# Side-chain changes in a nanobody against a DUF2922 protein

A loop phenylalanine, flanked by aliphatic residues from strands and a helix, marked the largely hydrophobic site on the target, a DUF2922 domain-containing protein from Bacillales. All structures and binding outcomes here were predicted rather than measured.

Target sequence: MAKTLQLNFTTSAGKNVMLTVDEPREDMTPAEVEAAMQQIIASGVFGVEGAFLAASKGARIVERNVTDLEIR

Starting nanobody: EVQVVESGGGLVQPGGSLRLSCAASGFTFDSFNSLIAWYRQAPGNQHERVAIIIASGFKLYPDSVKGRFTISRDNAKNTGYLQMNSLKSEDTAVYYCARVEKDRSTGEWVHYWGQGTQVTVSS

The two are predicted to dock like this:
Amino acid sequence: MAKTLQLNFTTSAGKNVMLTVDEPREDMTPAEVEAAMQQIIASGVFGVEGAFLAASKGARIVERNVTDLEIR
Amino acid sequence: EVQVVESGGGLVQPGGSLRLSCAASGFTFDSFNSLIAWYRQAPGNQHERVAIIIASGFKLYPDSVKGRFTISRDNAKNTGYLQMNSLKSEDTAVYYCARVEKDRSTGEWVHYWGQGTQVTVSS
Repeated sequence: MAKTLQLNFTTSAGKNVMLTVDEPREDMTPAEVEAAMQQIIASGVFGVEGAFLAASKGARIVERNVTDLEIR
Repeated sequence: EVQVVESGGGLVQPGGSLRLSCAASGFTFDSFNSLIAWYRQAPGNQHERVAIIIASGFKLYPDSVKGRFTISRDNAKNTGYLQMNSLKSEDTAVYYCARVEKDRSTGEWVHYWGQGTQVTVSS
């Protein structure tokens, strides 16, 4: 199963930015995710031209499942 | 004095692999607050972030390298790694490692850059 953790942020210019983490740990807590998002913001490593990540907007785990239908 | 040194670059054919290393020294590594980032710059282009690993173990990649590059770290050796597989000519660039640390005495985030290592993908 392919799971993706989506981290949504707002930049200092008001734009939305999403960063993704593939195959996140199964035992992650919301508190761990929030702490990671604050580290990403505070460290400044994800600057967008003219803006920096300023606030967390939310996080979600997305799982995609595919079922092949039998057709001929 | 804090030093960051990249190594492992070189010339490789398309489809090949390289493993880059990012060794750091000269600071007390204390940190679930540190992170490692890899950037690259080709001539005429802006720096592109190609991998980040943060203290919690989250690994972040842009779509251009996702599935081909893997970042890792060995905290005991104070070293980060970038495994680059399925290399393409478009991956040709100088690769830079950044160590980003929160200074415990000031509370400020400090970025330490290496001098870069050249990766060339050419037949």

Numbering is sequential along each chain and follows no antibody scheme. All changes were in the binder. Initially, its CDR2 covered the target's strands and part of the helix, CDR3 met the helix end, and framework residues Y39 and R49 reached target loop residues V45 and F46.

## Mutant 1: I54F and A55R

Once I54F and A55R were made, the predicted interaction was severely undermined. In CDR2, I54 had rested against target A36 and I40, while A55 grazed target Q39. The mutant could not be placed reliably, perhaps because the larger side chains crowded the helix.

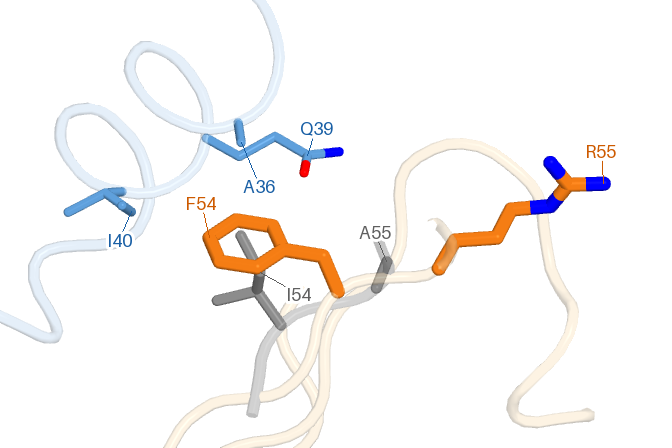
I54F and A55R beside target A36, Q39 and I40, with old side chains gray, new ones orange and target residues blue. The close-ups each come from a single predicted structure, whose polar contacts are dashed; only those that persist from model to model count as bonds in the text.

## Mutant 2: I54A and V100I

Set against the current lead, the I54A/V100I mutant was predicted to bind far more weakly. Alanine shortened the side chain that had met target A36 and I40, while isoleucine added bulk to CDR3 beside target V45. No dependable complex emerged, and either change could have been responsible.

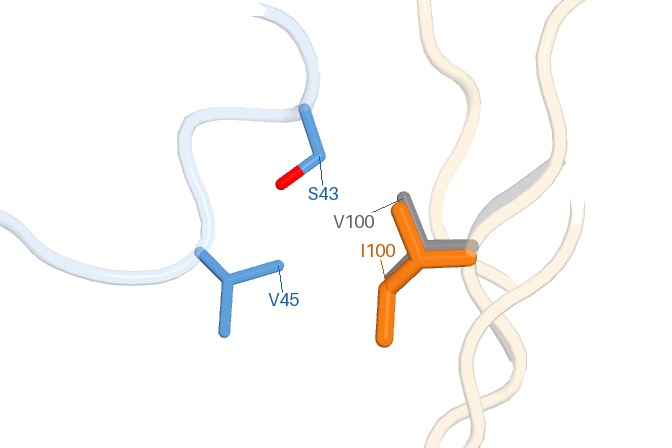
V100I beside target S43 and V45.

## Mutant 3: L60T

Assessed for binding, the L60T mutant was expected to hold the target less strongly than the current lead. L60 in CDR2 had contacted target L19, V21 and F46. The mutant's placement was uncertain, but a small, polar threonine probably suited this nonpolar patch poorly.

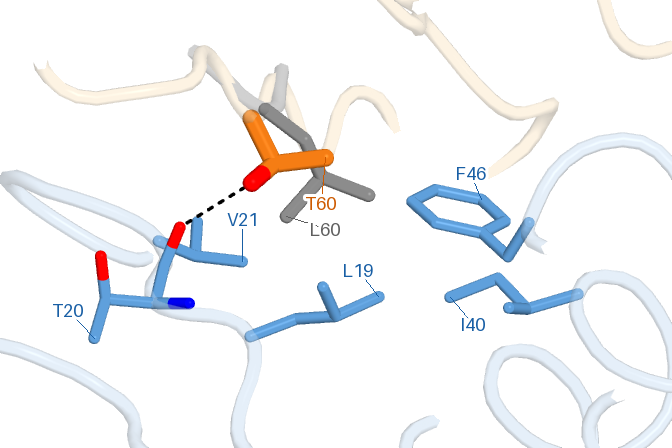
L60T among target L19, V21, I40 and F46.

## Mutant 4: L35I and F58M

For the L35I/F58M mutant, computed binding was stronger than that of the current lead, and both changes were carried forward. In CDR1, I35 kept target V45 and exchanged S43 for Q39. In CDR2, M58 retained target V21, M28 and A36 but lacked the ring's contacts with L5, L7 and V33. These contacts did not explain the gain, and neither change was tested alone.

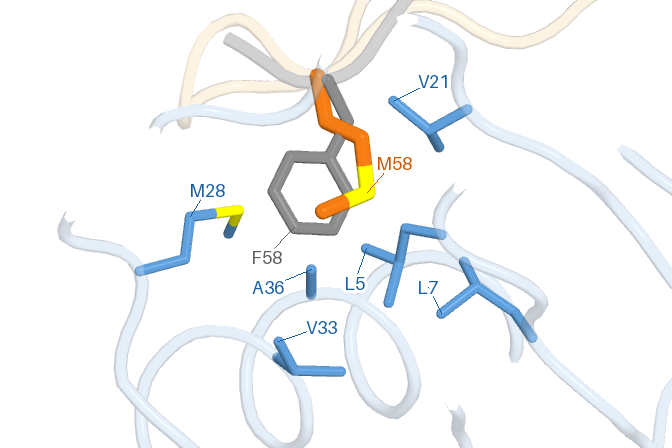
F58M among target L5, L7, V21, M28, V33 and A36.

## Mutant 5: L60V

Once L60V was made, the modelled interaction was weakened. Leucine had by now reached target L19, V21, I40 and F46, whereas valine kept only L19 and F46. Binder I35 also lost target V45, and new framework contacts with target V45 and E49 did not compensate. Valine appeared too short to span the patch.

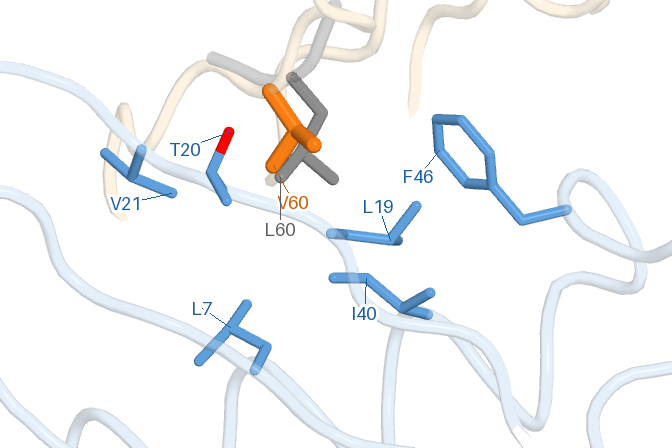
L60V facing target L19, V21, I40 and F46.

## Mutant 6: I54P and L60I

Compared with the current lead, the I54P/L60I mutant was predicted to bind more weakly. P54 gave up target A36 and I40 and only brushed Q39, while I60 retained target L19 alone. Proline may have constrained CDR2, and isoleucine's branching near the backbone may have limited its reach.

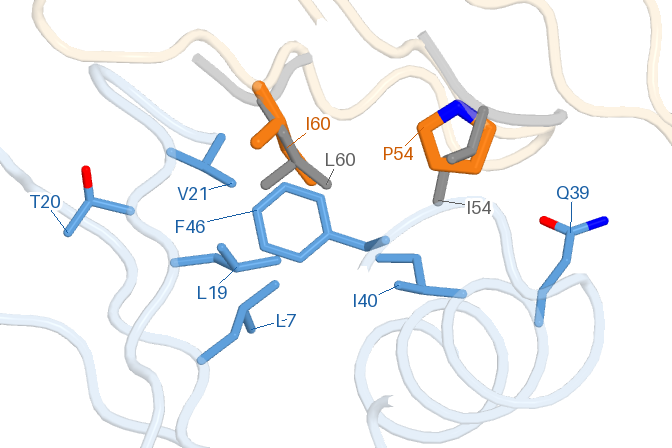
L60I and I54P near target L19, V21, Q39, I40 and F46.

## Mutant 7: I54A and L60S

When the I54A/L60S mutant was assessed, it was expected to bind much less strongly than the current lead. No reliable bound arrangement was found. Together, the changes removed nonpolar bulk that had covered target L19, V21, A36, I40 and F46, probably hollowing out the interface core.

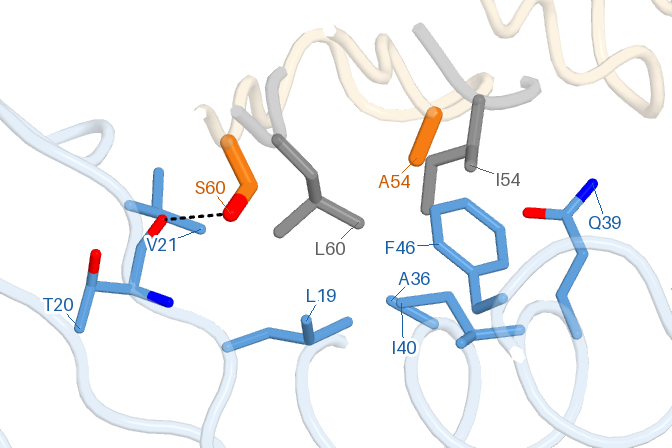
L60S and I54A near target L19, V21, A36, I40 and F46.

## Mutant 8: F32D and A55S

For the F32D/A55S mutant, predicted binding exceeded that of the current lead, and both changes were kept. In CDR1, F32 had scarcely met target Q39, whereas D32 hydrogen-bonded to it through the binder backbone. S55 preserved alanine's backbone bond to the same glutamine and added one from its hydroxyl. Satisfying that amide plausibly outweighed the contacts lost by binder L60 and V100 with target I40 and V45, respectively, though neither change was isolated.

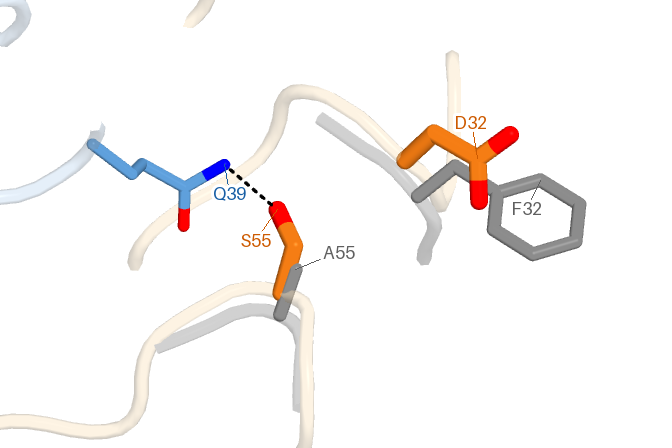
A55S and F32D around target Q39.

## Mutant 9: A37V and H111G

With A37V and H111G in place, the computed interaction was undermined. V37 in CDR1 pressed against target V45, which alanine had only skimmed. However, G111 in CDR3 lost histidine's hydrogen bond to the target S43 backbone, and binder Y39 lost its bond to the target V45 backbone. Extra packing, including from binder I54 and V100, apparently could not offset these losses.

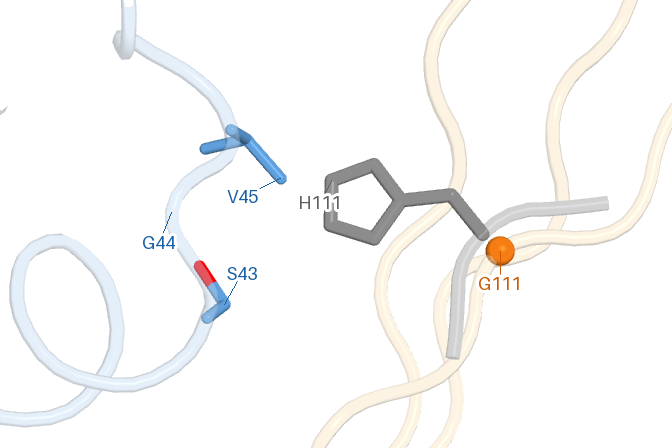
H111G beside target S43, G44 and V45.

## Mutant 10: I35Q and W109S

Against the current lead, the I35Q/W109S mutant was predicted to bind far more weakly. I35 had contacted target Q39, and W109 in CDR3 had lain across target Q39, A42 and S43. The mutant had no well-defined placement, possibly because the two polar replacements offered the helix too little packing surface.

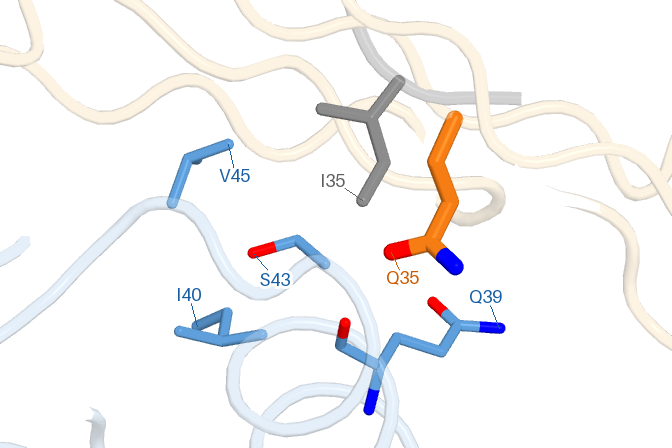
I35Q near target Q39, I40, S43 and V45.

## Mutant 11: W109L

On assessment, the W109L mutant was expected to bind much less strongly than the current lead. Leucine still met target A42 and S43 but no longer Q39, which also lost its bond to the backbone of binder D32. Binder I54 regained target I40. Hydrophobicity alone thus seemed insufficient at position 109, where the broad indole may have steadied target Q39.

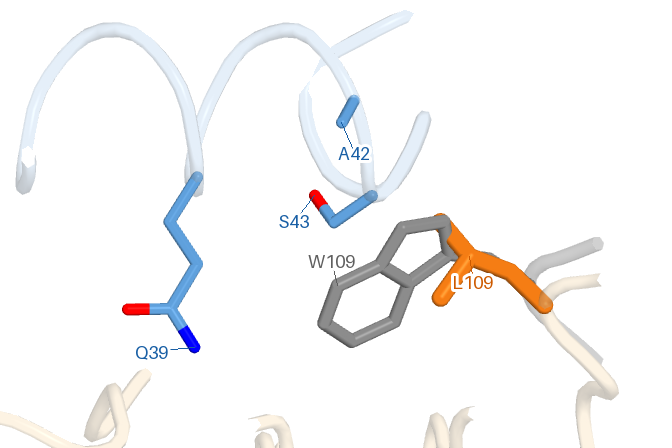
W109L against target Q39, A42 and S43.

## Mutant 12: I54F

For the I54F mutant, modelled binding was far weaker than that of the current lead. The ring contacted target I40 in place of A36, while binder S55 lost both bonds to target Q39 and binder M58 lost target M28. The extra bulk probably displaced neighbouring CDR2 residues.

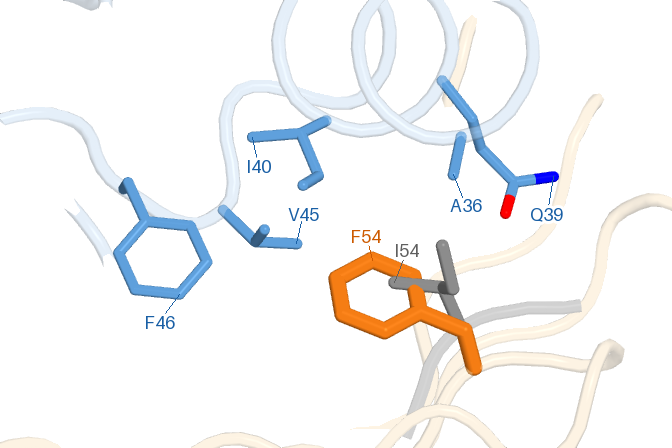
I54F near target A36, Q39, I40 and F46.

## Mutant 13: L60F

Once L60F was made, the predicted interaction was strengthened, and this mutant became the current lead. F60 kept target L19, V21 and F46 and added L7, T20 and I40. Binder I54 also gained target I40, and binder M58 gained target L5. The ring appeared to fill space that leucine had left between strands, helix and loop.

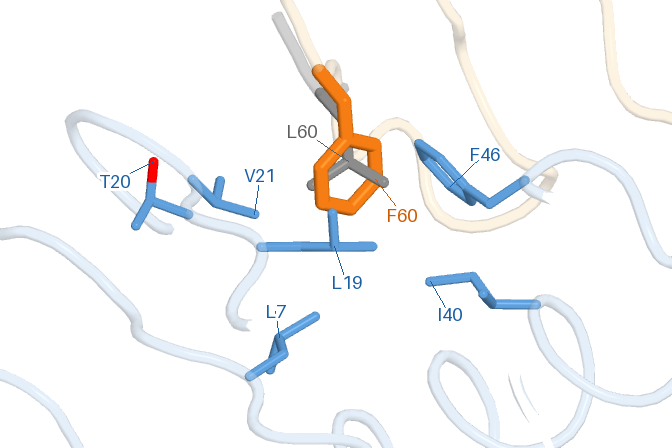
L60F among target L7, L19, T20, V21, I40 and F46.

## Mutant 14: I52L and K59A

Side by side, the I52L/K59A mutant and the current lead were predicted to bind about equally, and these CDR2 changes were not kept. L52 preserved packing with target V45 and F46, while A59, like lysine, hardly engaged target T20 and V21. Binder H111 lost its bond to target S43 and binder V100 gained target V45, with little apparent net effect.

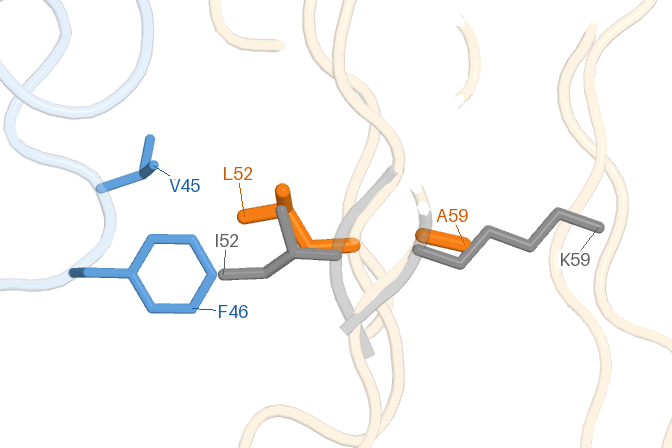
I52L and K59A with target V45 and F46.

## Mutant 15: F60Y and V100A

Evaluated for binding, the F60Y/V100A mutant was expected to hold the target far less strongly than the current lead. Y60 retained only target L19 and F46, while position 100 was marginal before and after. A new salt bridge from binder K66 to target D22 did not compensate. A hydroxyl was probably costly in the nonpolar pocket, although V100A may have contributed.

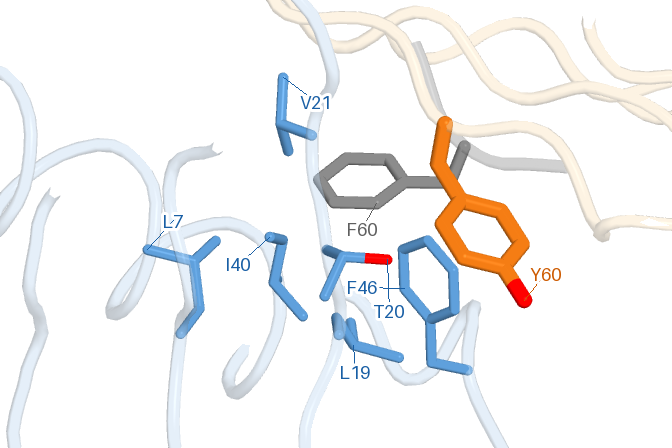
F60Y facing target L7, L19, V21, I40 and F46.

## Mutant 16: S56G and F60L

For the S56G/F60L mutant, computed binding fell far below that of the current lead. L60 lost target L7, L19 and T20, while position 56 in CDR2 merely shifted from grazing target A36 to grazing R25. Binder D32 and M58 lost target Q39 and L5, respectively. Removing the ring likely reversed its earlier benefit, and glycine may have loosened CDR2.

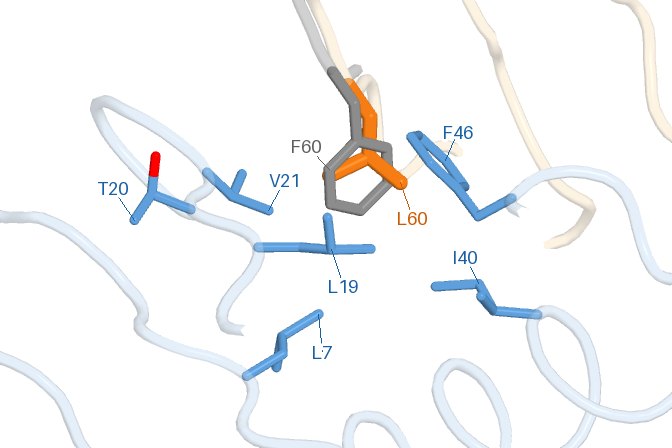
F60L among target L7, L19, T20, V21, I40 and F46.

## What the predictions favored

Mutant 13 was best overall, carrying F32D, L35I, A55S, F58M and L60F. It was predicted to bind far better than the starting nanobody, and its interface was modelled with moderate confidence.

Final nanobody: EVQVVESGGGLVQPGGSLRLSCAASGFTFDSDNSIIAWYRQAPGNQHERVAIIISSGMKFYPDSVKGRFTISRDNAKNTGYLQMNSLKSEDTAVYYCARVEKDRSTGEWVHYWGQGTQVTVSS

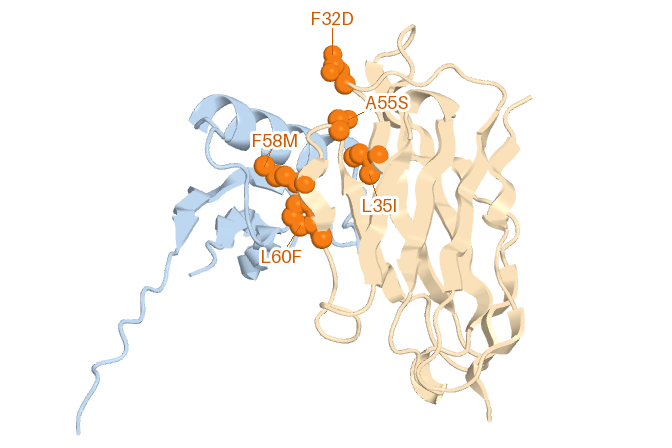
The final complex, with the target pale blue, the binder pale orange and side chains that differ from the start as orange spheres.

The predictions favored a hydrophobic CDR2 core: phenylalanine at 60 in the pocket beside target F46, isoleucine at 54 against the helix, and isoleucine or leucine at 52 against the loop. Binder M58 and I35 were favored as a pair.

Around that core, they favored tryptophan at binder position 109 and the D32/S55 pair hydrogen-bonding to target Q39. Binder Y39, R49 and H111 bonded to the target backbone, although the H111 bond appeared dispensable in one mutant.

They disfavored shorter side chains at 60, phenylalanine at 54 and leucine at 109. Tyrosine or isoleucine at 60 and alanine or proline at 54 also fared poorly, though each was tried only alongside another change.